# Side-chain requirements of a nanobody directed at a DUF488 protein

## The starting interface

The starting design is a nanobody of 117 residues, modelled against a DUF488 domain-containing protein from Bacilli. It sits across a loop and a neighbouring helix of the target, using all three complementarity-determining regions (CDRs) and part of its framework. All structures and binding effects described here are computed rather than measured.

Target sequence: MAIKVKRIYDDKAEDDGVRVLVDRVWPRGISKENANLDEWLKNIGPTKELREWFNHDADKFEDFKKKYIKELENNDEQNEELKTLEGMVKDARKDVIILFGAKDEKHNQAVVLQSYLKDQGYK

Starting nanobody: EVQLVESGGGLVQPGRSLTLSCAASGFTSDLGRGGWYRQAPGKQRELVAAINRFTIIYADSVKGRFTISRDNAKNSIYLQMNSLRPEDTALYYCAAMDREFGGKKYWGQGTQVTVSS

Predicted structure:
């Protein structure tokens, strides 16, 4: 079992395991049927204020990561969703695929979540 | 159309037990994600326990004393509360989300639990 990140617009691989979307807003141009999701954790995503501050600015990513982790640990609603994601990876017999909509595949909340979970000892 | 109705609250002595029930109507066959929250006077509402198909979450203050469960056939969520303490006194709310992705979160009206000697 591994924790992977993938754009939701990329084709589903036959060996994709549990597929979970972590965007607060449903991605444009994809139907629920075509998304092939096991779960949508919309409330795990960064707050509106943090998203607007970040504004996809790669130069802000290291600060974004710190701010987002602080949100996840201190905001009750985000934390509840984080605990759900941890439950998915703790007992998963398949890979967990964290899906995101952003074009920047290196600087987004899914990458932060993957890194956070690995730092906590999940794989 | 979706409604959540809590029951089972009341006045009990410390150390006693209560079972809270939450009956859902208007859902299809599966509540998806459900939970119990509580709000004491002058405090913010807090999570007590949550259940979904992946995990069960308990607040640290209730671990080992409370047990959440779900009966999908009855569209019901239960909270078994053992070894009740005065600090458990609060208005207890059921919350649930339908199975549709991004579905609306619904709240019950609340049931009062008072633990007093």
């Amino acid at each position: 079992m591994a924790i992977k990140v993938k754009r939701i617009y990329d084709d589903k691989a036959e060996d994709d395991g549990v597929r979970v979307l972590v965007d607060r807003v449903w991605p444009r141009g994809i139907s629920k049927e075509n998304a092939n999701l096991d779960e949508w954790l919309k409330n795990i995503g960064p707050t509106k204020e943090l998203r607007e501050w970040f504004n996809h600015d790669a130069d802000k990513f290291e600060d974004f990561k710190k701010k987002y982790i602080k949100e996840l640990e201190n905001n009750d609603e985000q934390n509840e969703e984080l605990k759900t994601l941890e439950g998915m990876v703790k007992d998963a017999r398949k890979d967990v695929i964290i899906l995101f909509g952003a074009k920047d595949e290196k600087h987004n909340q899914a990458v932060v979540l993957q890194s956070y979970l690995k730092d906590q000892g999940y794989k | 159309e979706v409604q959540l109705v809590e029951s089972g609250g009341g006045l009990v002595q410390p150390g006693r037990s209560l079972t809270l029930s939450c009956a859902a109507s208007g859902f299809t066959s599966d509540l998806g994600r459900g939970g119990w929250y509580r709000q004491a006077p002058g405090k913010q509402r807090e999570l007590v326990a949550a259940i979904n198909r992946f995990t069960i979450i308990y607040a640290d203050s209730v671990k080992g004393r409370f047990t959440i469960s779900r009966d999908n056939a009855k569209n019901s969520i239960y909270l078994q509360m053992n070894s009740l303490r005065p600090e458990d006194t609060a208005l207890y709310y059921c919350a649930a989300m339908d199975r549709e992705f991004g579905g609306k979160k619904y709240w019950g009206q609340g049931t009062q639990v008072t633990v007093s000697s």

Numbering is sequential along each chain and follows no antibody scheme. On the target loop, binder R53 pairs with D38 and binder F101 lies across L37 to W40. Binder R33 and F54 span loop and helix, while binder Y37, N52, T55 and I57 meet the helix between target E80 and G87. Each candidate is made from, and compared with, the current lead, meaning the best design so far.

## Contacts along the target loop

The first candidate carries G102L, replacing a CDR3 glycine that only grazes target W40 and K42. G102L makes predicted binding about the same, and the starting design remains the current lead. The leucine rests against target L37 and its backbone hydrogen-bonds to K32. However, binder N52 and R53 lose hydrogen bonds and binder F101 leaves target W40, so gains and losses may cancel.

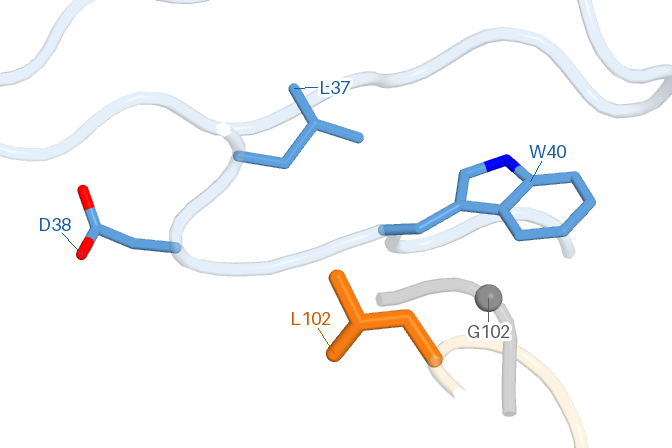
G102L near target L37, D38 and W40, with the old binder laid onto the new pose; in the close-ups, the old side chain is gray, the new one orange and target residues blue. The close-ups each come from a single predicted structure, whose polar contacts are dashed; a bond that most other predictions lack is treated as absent in the text.

R53F replaces the CDR2 arginine that forms a salt bridge with target D38 and a hydrogen bond to its backbone. By the model's reckoning, the R53F variant is a far weaker binder than the current lead. No reliable pose emerges, plausibly because phenylalanine offers this acidic site neither a charge nor a side-chain hydrogen-bond donor.

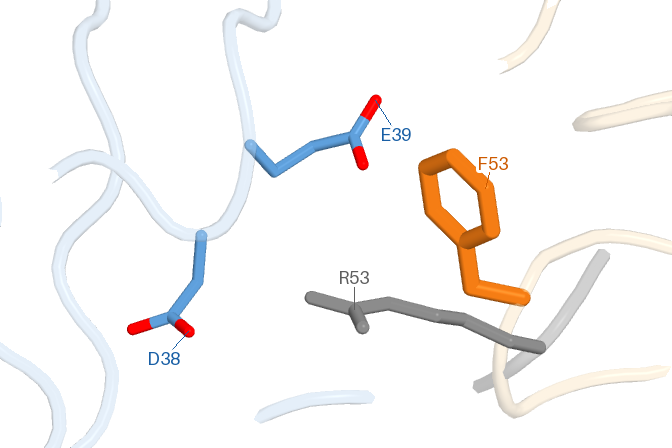
R53F laid onto the earlier design's pose, beside target D38 and E39.

R33K alters the CDR1 arginine that forms salt bridges with target E39 and E81. The short version for R33K: likely much worse binding. The model cannot place this candidate with any certainty. Since lysine keeps the positive charge, shape or hydrogen-bond geometry appears to matter here.

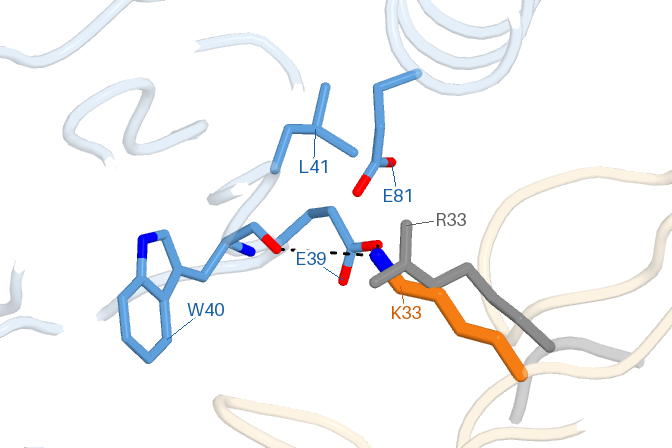
R33K with target E39, W40, L41 and E81.

F101Y adds a hydroxyl to the CDR3 ring that lies over target L37, D38, E39 and W40. Should the binder carry F101Y, its affinity for the target is expected to fall. Its pose is uncertain, so no contacts explain the loss, although the hydroxyl may fit poorly where the ring meets the loop.

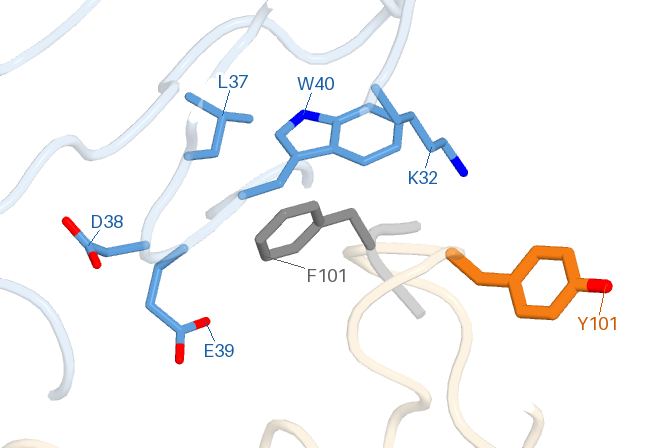
F101Y with target K32 and the stretch from L37 to W40.

## Where loop and helix meet

F54K puts lysine in place of the CDR2 phenylalanine that rests on target E39 and M88. Adding F54K to the binder should make binding weaker. The complex has no well-defined arrangement, which suggests that a possible charge pair with E39 is a poor substitute for aromatic packing against the methionine.

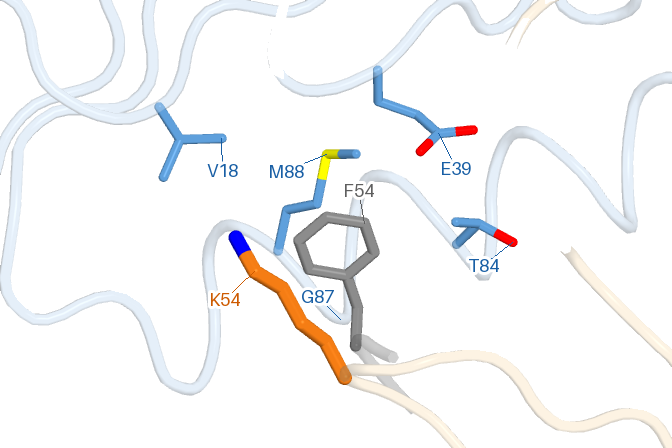
F54K laid onto the earlier design's pose, among target V18, E39, T84, G87 and M88.

R33T exchanges the arginine bridging target E39 and E81 for a short, branched residue. The predicted affinity conferred by R33T trails that of the current lead by a wide margin. The binder finds no dependable placement, perhaps because threonine cannot reach the target's acidic groups.

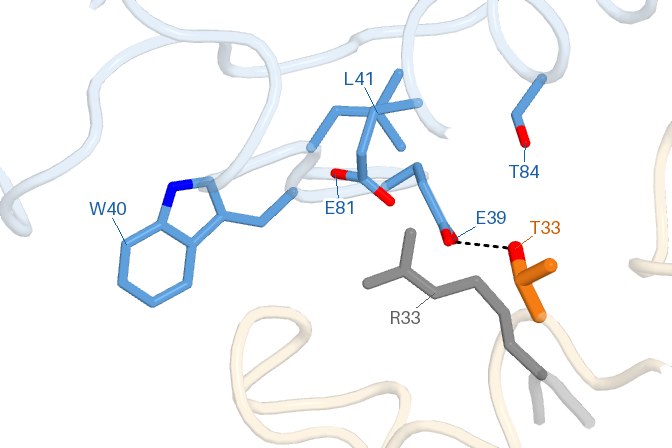
R33T with target E39, W40, L41, E81 and T84.

I57M changes the CDR2 isoleucine that lies against E80 and K83 on the target helix. I57M makes modelled binding much weaker, and the pose is unresolved. Both residues are hydrophobic, so the helix may need the compact, branched shape that flexible methionine lacks.

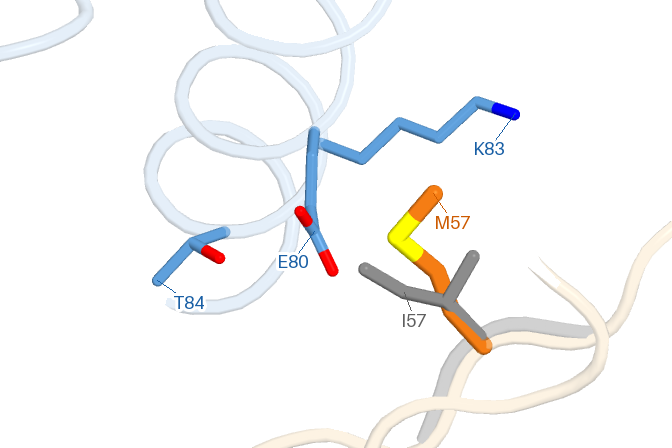
I57M laid onto the earlier design's pose, against target E80, K83 and T84.

R33G removes the side chain that pairs with target E39 and E81. By the model's reckoning, the R33G variant binds far more weakly than the current lead. No convincing complex results. Glycine presumably forfeits both salt bridges, leaves a gap and loosens CDR1.

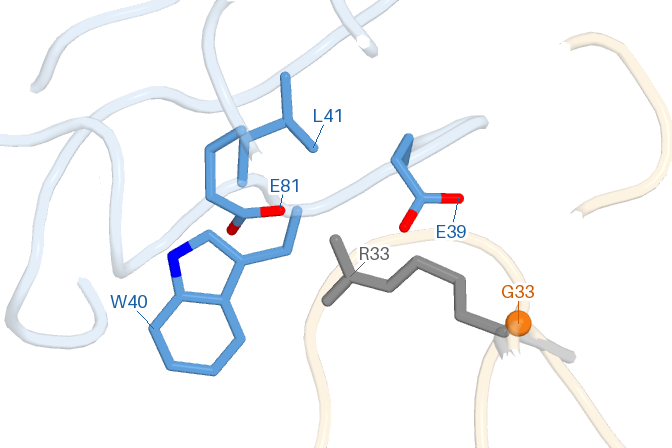
R33G laid onto the earlier design's pose, near target E39, W40, L41 and E81.

The next candidate combines E100P, F101W and G102V in CDR3. Binder E100 only brushes target K32, F101 covers L37 to W40, and G102 lightly meets W40 and K42. The short version for this combination: likely much worse binding. The model settles on no clear pose. Proline restricts the backbone and the other replacements add bulk, but their effects cannot be separated.

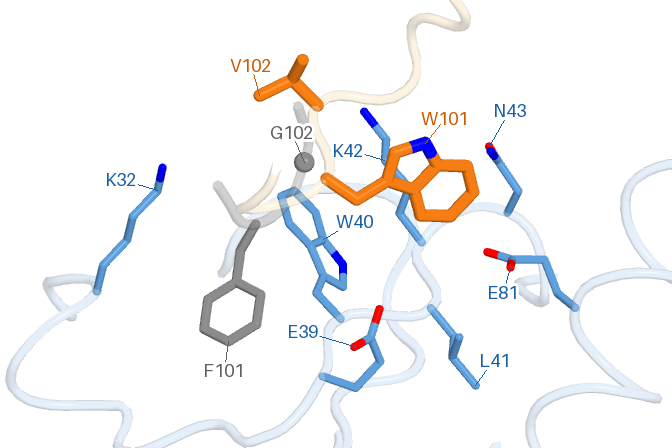
F101W and G102V laid onto the earlier design's pose, with target residues including K32, E39, W40 and K42.

R33H substitutes an imidazole ring for the arginine that reaches target E39 and E81. Should the binder carry R33H, its affinity is predicted to rise, and this candidate becomes the current lead. H33 hydrogen-bonds to target E80 in place of the salt bridges, and binder F54 gains contact with target T84. Histidine shares with arginine a flat, hydrogen-bonding group that lysine, threonine and glycine lack, which may matter more here than positive charge.

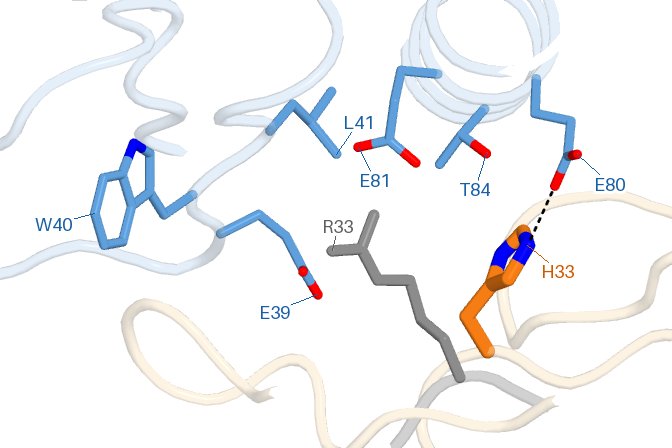
R33H with target E39, W40, L41, E80, E81 and T84.

## CDR3 and the flanks of the site

G34S, F101D and G102L are introduced together. In the current lead, G34 of CDR1 has no persistent target contact, F101 rests on target K32 and L37, and G102 skims W40. Adding these replacements to the binder should make binding tighter, and all three are carried forward with H33.

The pose shifts. D101 forms a salt bridge with target K32, while L102 hydrogen-bonds to that lysine through its backbone and lies against L37 and E39. S34 still makes no lasting contact. Elsewhere, binder R53 regains its salt bridge with target D38, and binder F54 trades target T84 for V18. Binder H33 now rests on T84, giving up its hydrogen bond to E80, and binder N52 loses its bond to T84. G102L alone is about neutral in the starting design, so the gain may come from its companions or from the new context; no single replacement can be credited.

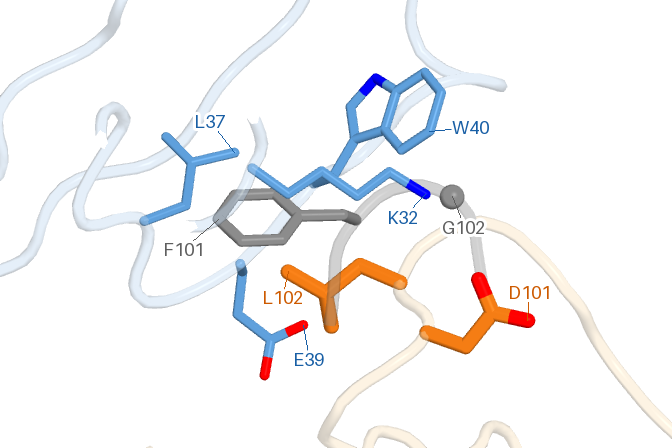
F101D and G102L near target K32, L37, E39 and W40, with the old binder laid onto the new pose.

On the helical flank, I57L moves the branch point of a CDR2 side chain that now touches target K83 and T84. The computed affinity conferred by I57L trails that of the current lead. Leucine keeps the contact with K83 but loses T84. Together with the methionine result, this suggests that branching close to the backbone helps isoleucine fit the helix.

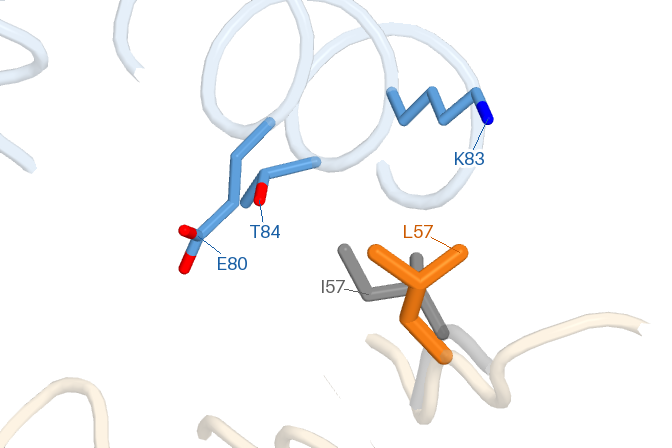
I57L against target E80, K83 and T84.

M97E places an acid at a CDR3 position whose methionine has no regular contact with the target. M97E makes predicted binding stronger, and it joins the current lead. The contacts do not explain this result: E97 lies close to target E39, a like charge that would ordinarily repel it.

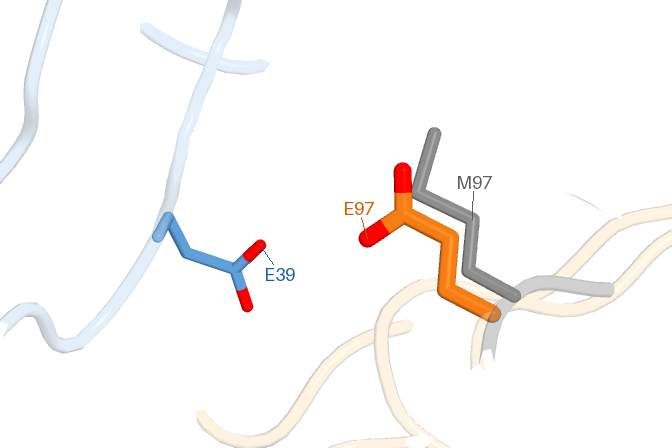
M97E beside target E39.

L102Y enlarges the CDR3 residue that lies on target L37 and E39 and bonds to K32 through its backbone. By the model's reckoning, the L102Y variant is a weaker binder than the current lead. Tyrosine reaches target W26, K32, L37 and W40 and hydrogen-bonds to the L37 backbone. Yet the backbone bond to K32 disappears, as does one from binder G103 to target K42. The larger ring may therefore gain surface at the cost of the bonds that position CDR3.

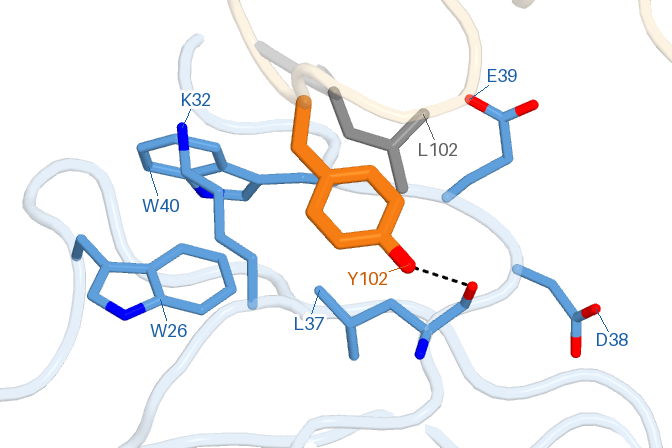
L102Y with target W26, K32 and the stretch from L37 to W40.

G103T gives a side chain to the CDR3 glycine whose backbone hydrogen-bonds to target K42. The short version for G103T: likely far worse binding. Threonine touches target W26, K32 and W40, and binder D101 and L102 add contacts with K32 and W40 respectively. The K42 bond is lost, however, along with the packing of binder Y37 against target E80 and of binder N52 and F54 against E39. Making room for the side chain seems to disturb the wider interface.

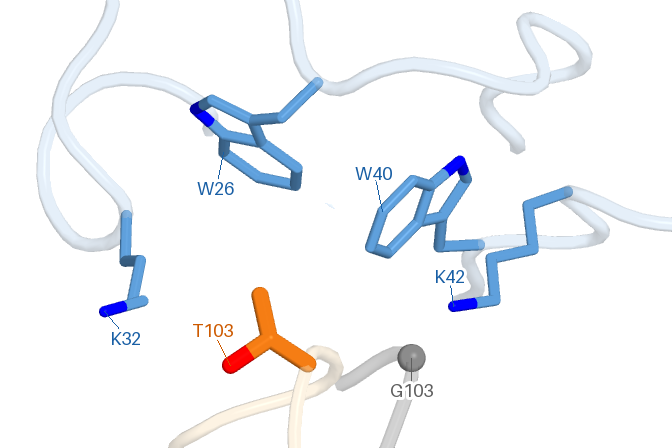
G103T among target W26, K32, W40 and K42.

## CDR2 against the target helix

T55V exchanges a hydroxyl for a methyl group. In the current lead, T55 sits against target G87, M88 and D91, hydrogen-bonding to D91 and to the G87 backbone. Should the binder carry T55V, its modelled affinity will fall. Valine still touches G87 and M88 but loses D91 and both hydrogen bonds. Because the two residues are similar in shape, the hydroxyl is the probable source of the difference.

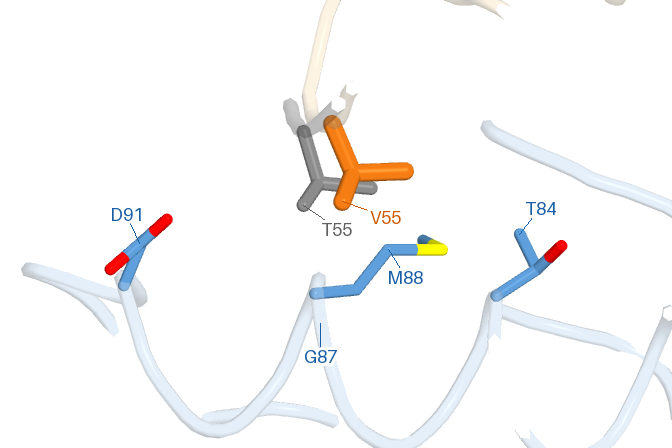
T55V with target T84, G87, M88 and D91.

Another candidate joins F54G and I57Q in CDR2 with G103V in CDR3. Binder F54 nestles among target V18, D38, E39 and M88, I57 meets K83 and T84, and the G103 backbone bonds to K42. Adding this set to the binder should make binding much weaker. No trustworthy pose is obtained. Loss of the ring, a polar residue on the helix and crowding in CDR3 could each contribute, in unknown proportions.

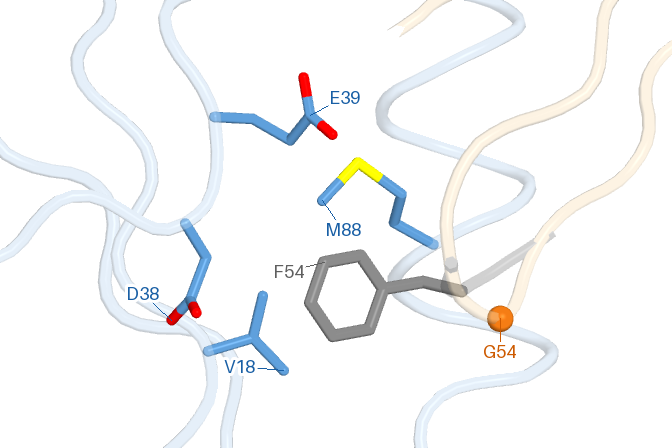
F54G laid onto the earlier design's pose, among target V18, D38, E39 and M88.

T55A shortens the threonine that touches target G87, M88 and D91 and hydrogen-bonds to the helix. The expected affinity conferred by T55A trails that of the current lead. Like valine, alanine retains only the packing against G87 and M88. Two nonpolar residues of different size thus fare alike, again pointing to the hydroxyl.

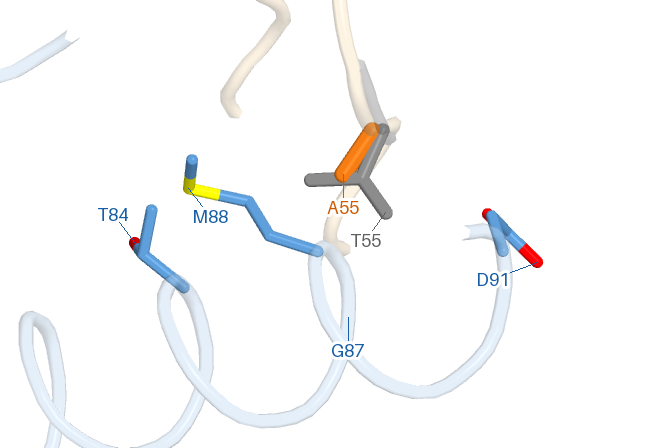
T55A with target T84, G87, M88 and D91.

## The interface as a whole

The best design of the series carries R33H, G34S, M97E, F101D and G102L. It is predicted to bind far better than the starting design, and its modelled interface is well defined.

Final nanobody: EVQLVESGGGLVQPGRSLTLSCAASGFTSDLGHSGWYRQAPGKQRELVAAINRFTIIYADSVKGRFTISRDNAKNSIYLQMNSLRPEDTALYYCAAEDREDLGKKYWGQGTQVTVSS

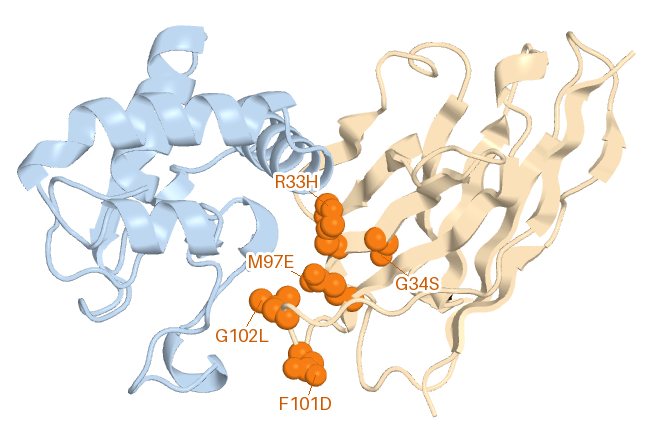
The whole final complex, with the target pale blue, the binder pale orange and the side chains that differ from the start as orange spheres.

The predictions favor a binder whose CDR2 matches both loop and helix. This means arginine at 53 for target D38, an aromatic ring at 54 among V18, E39 and M88, a small hydroxyl-bearing residue at 55 for G87 and D91, and isoleucine at 57 against K83 and T84. Histidine is the preferred residue of those tried at binder position 33, where it rests on target T84, while framework Y37 and L47 cover target E80.

In CDR3, the predictions favor an acid at 101 facing target K32 and leucine at 102 over L37 and E39, a pairing supported only in combination with S34. They also favor glycine at 103, with its backbone bonded to target K42, and glutamate at 97, for reasons that remain unclear.

They disfavor lysine or small residues at 33, loss of the charge at 53 or the ring at 54, nonpolar residues at 55, reshaping at 57, tyrosine at 101 or 102, and a branched side chain at 103. Extra contact with target W26 and W40 does not appear to be worth the loss of the backbone hydrogen bonds that hold CDR3 in place.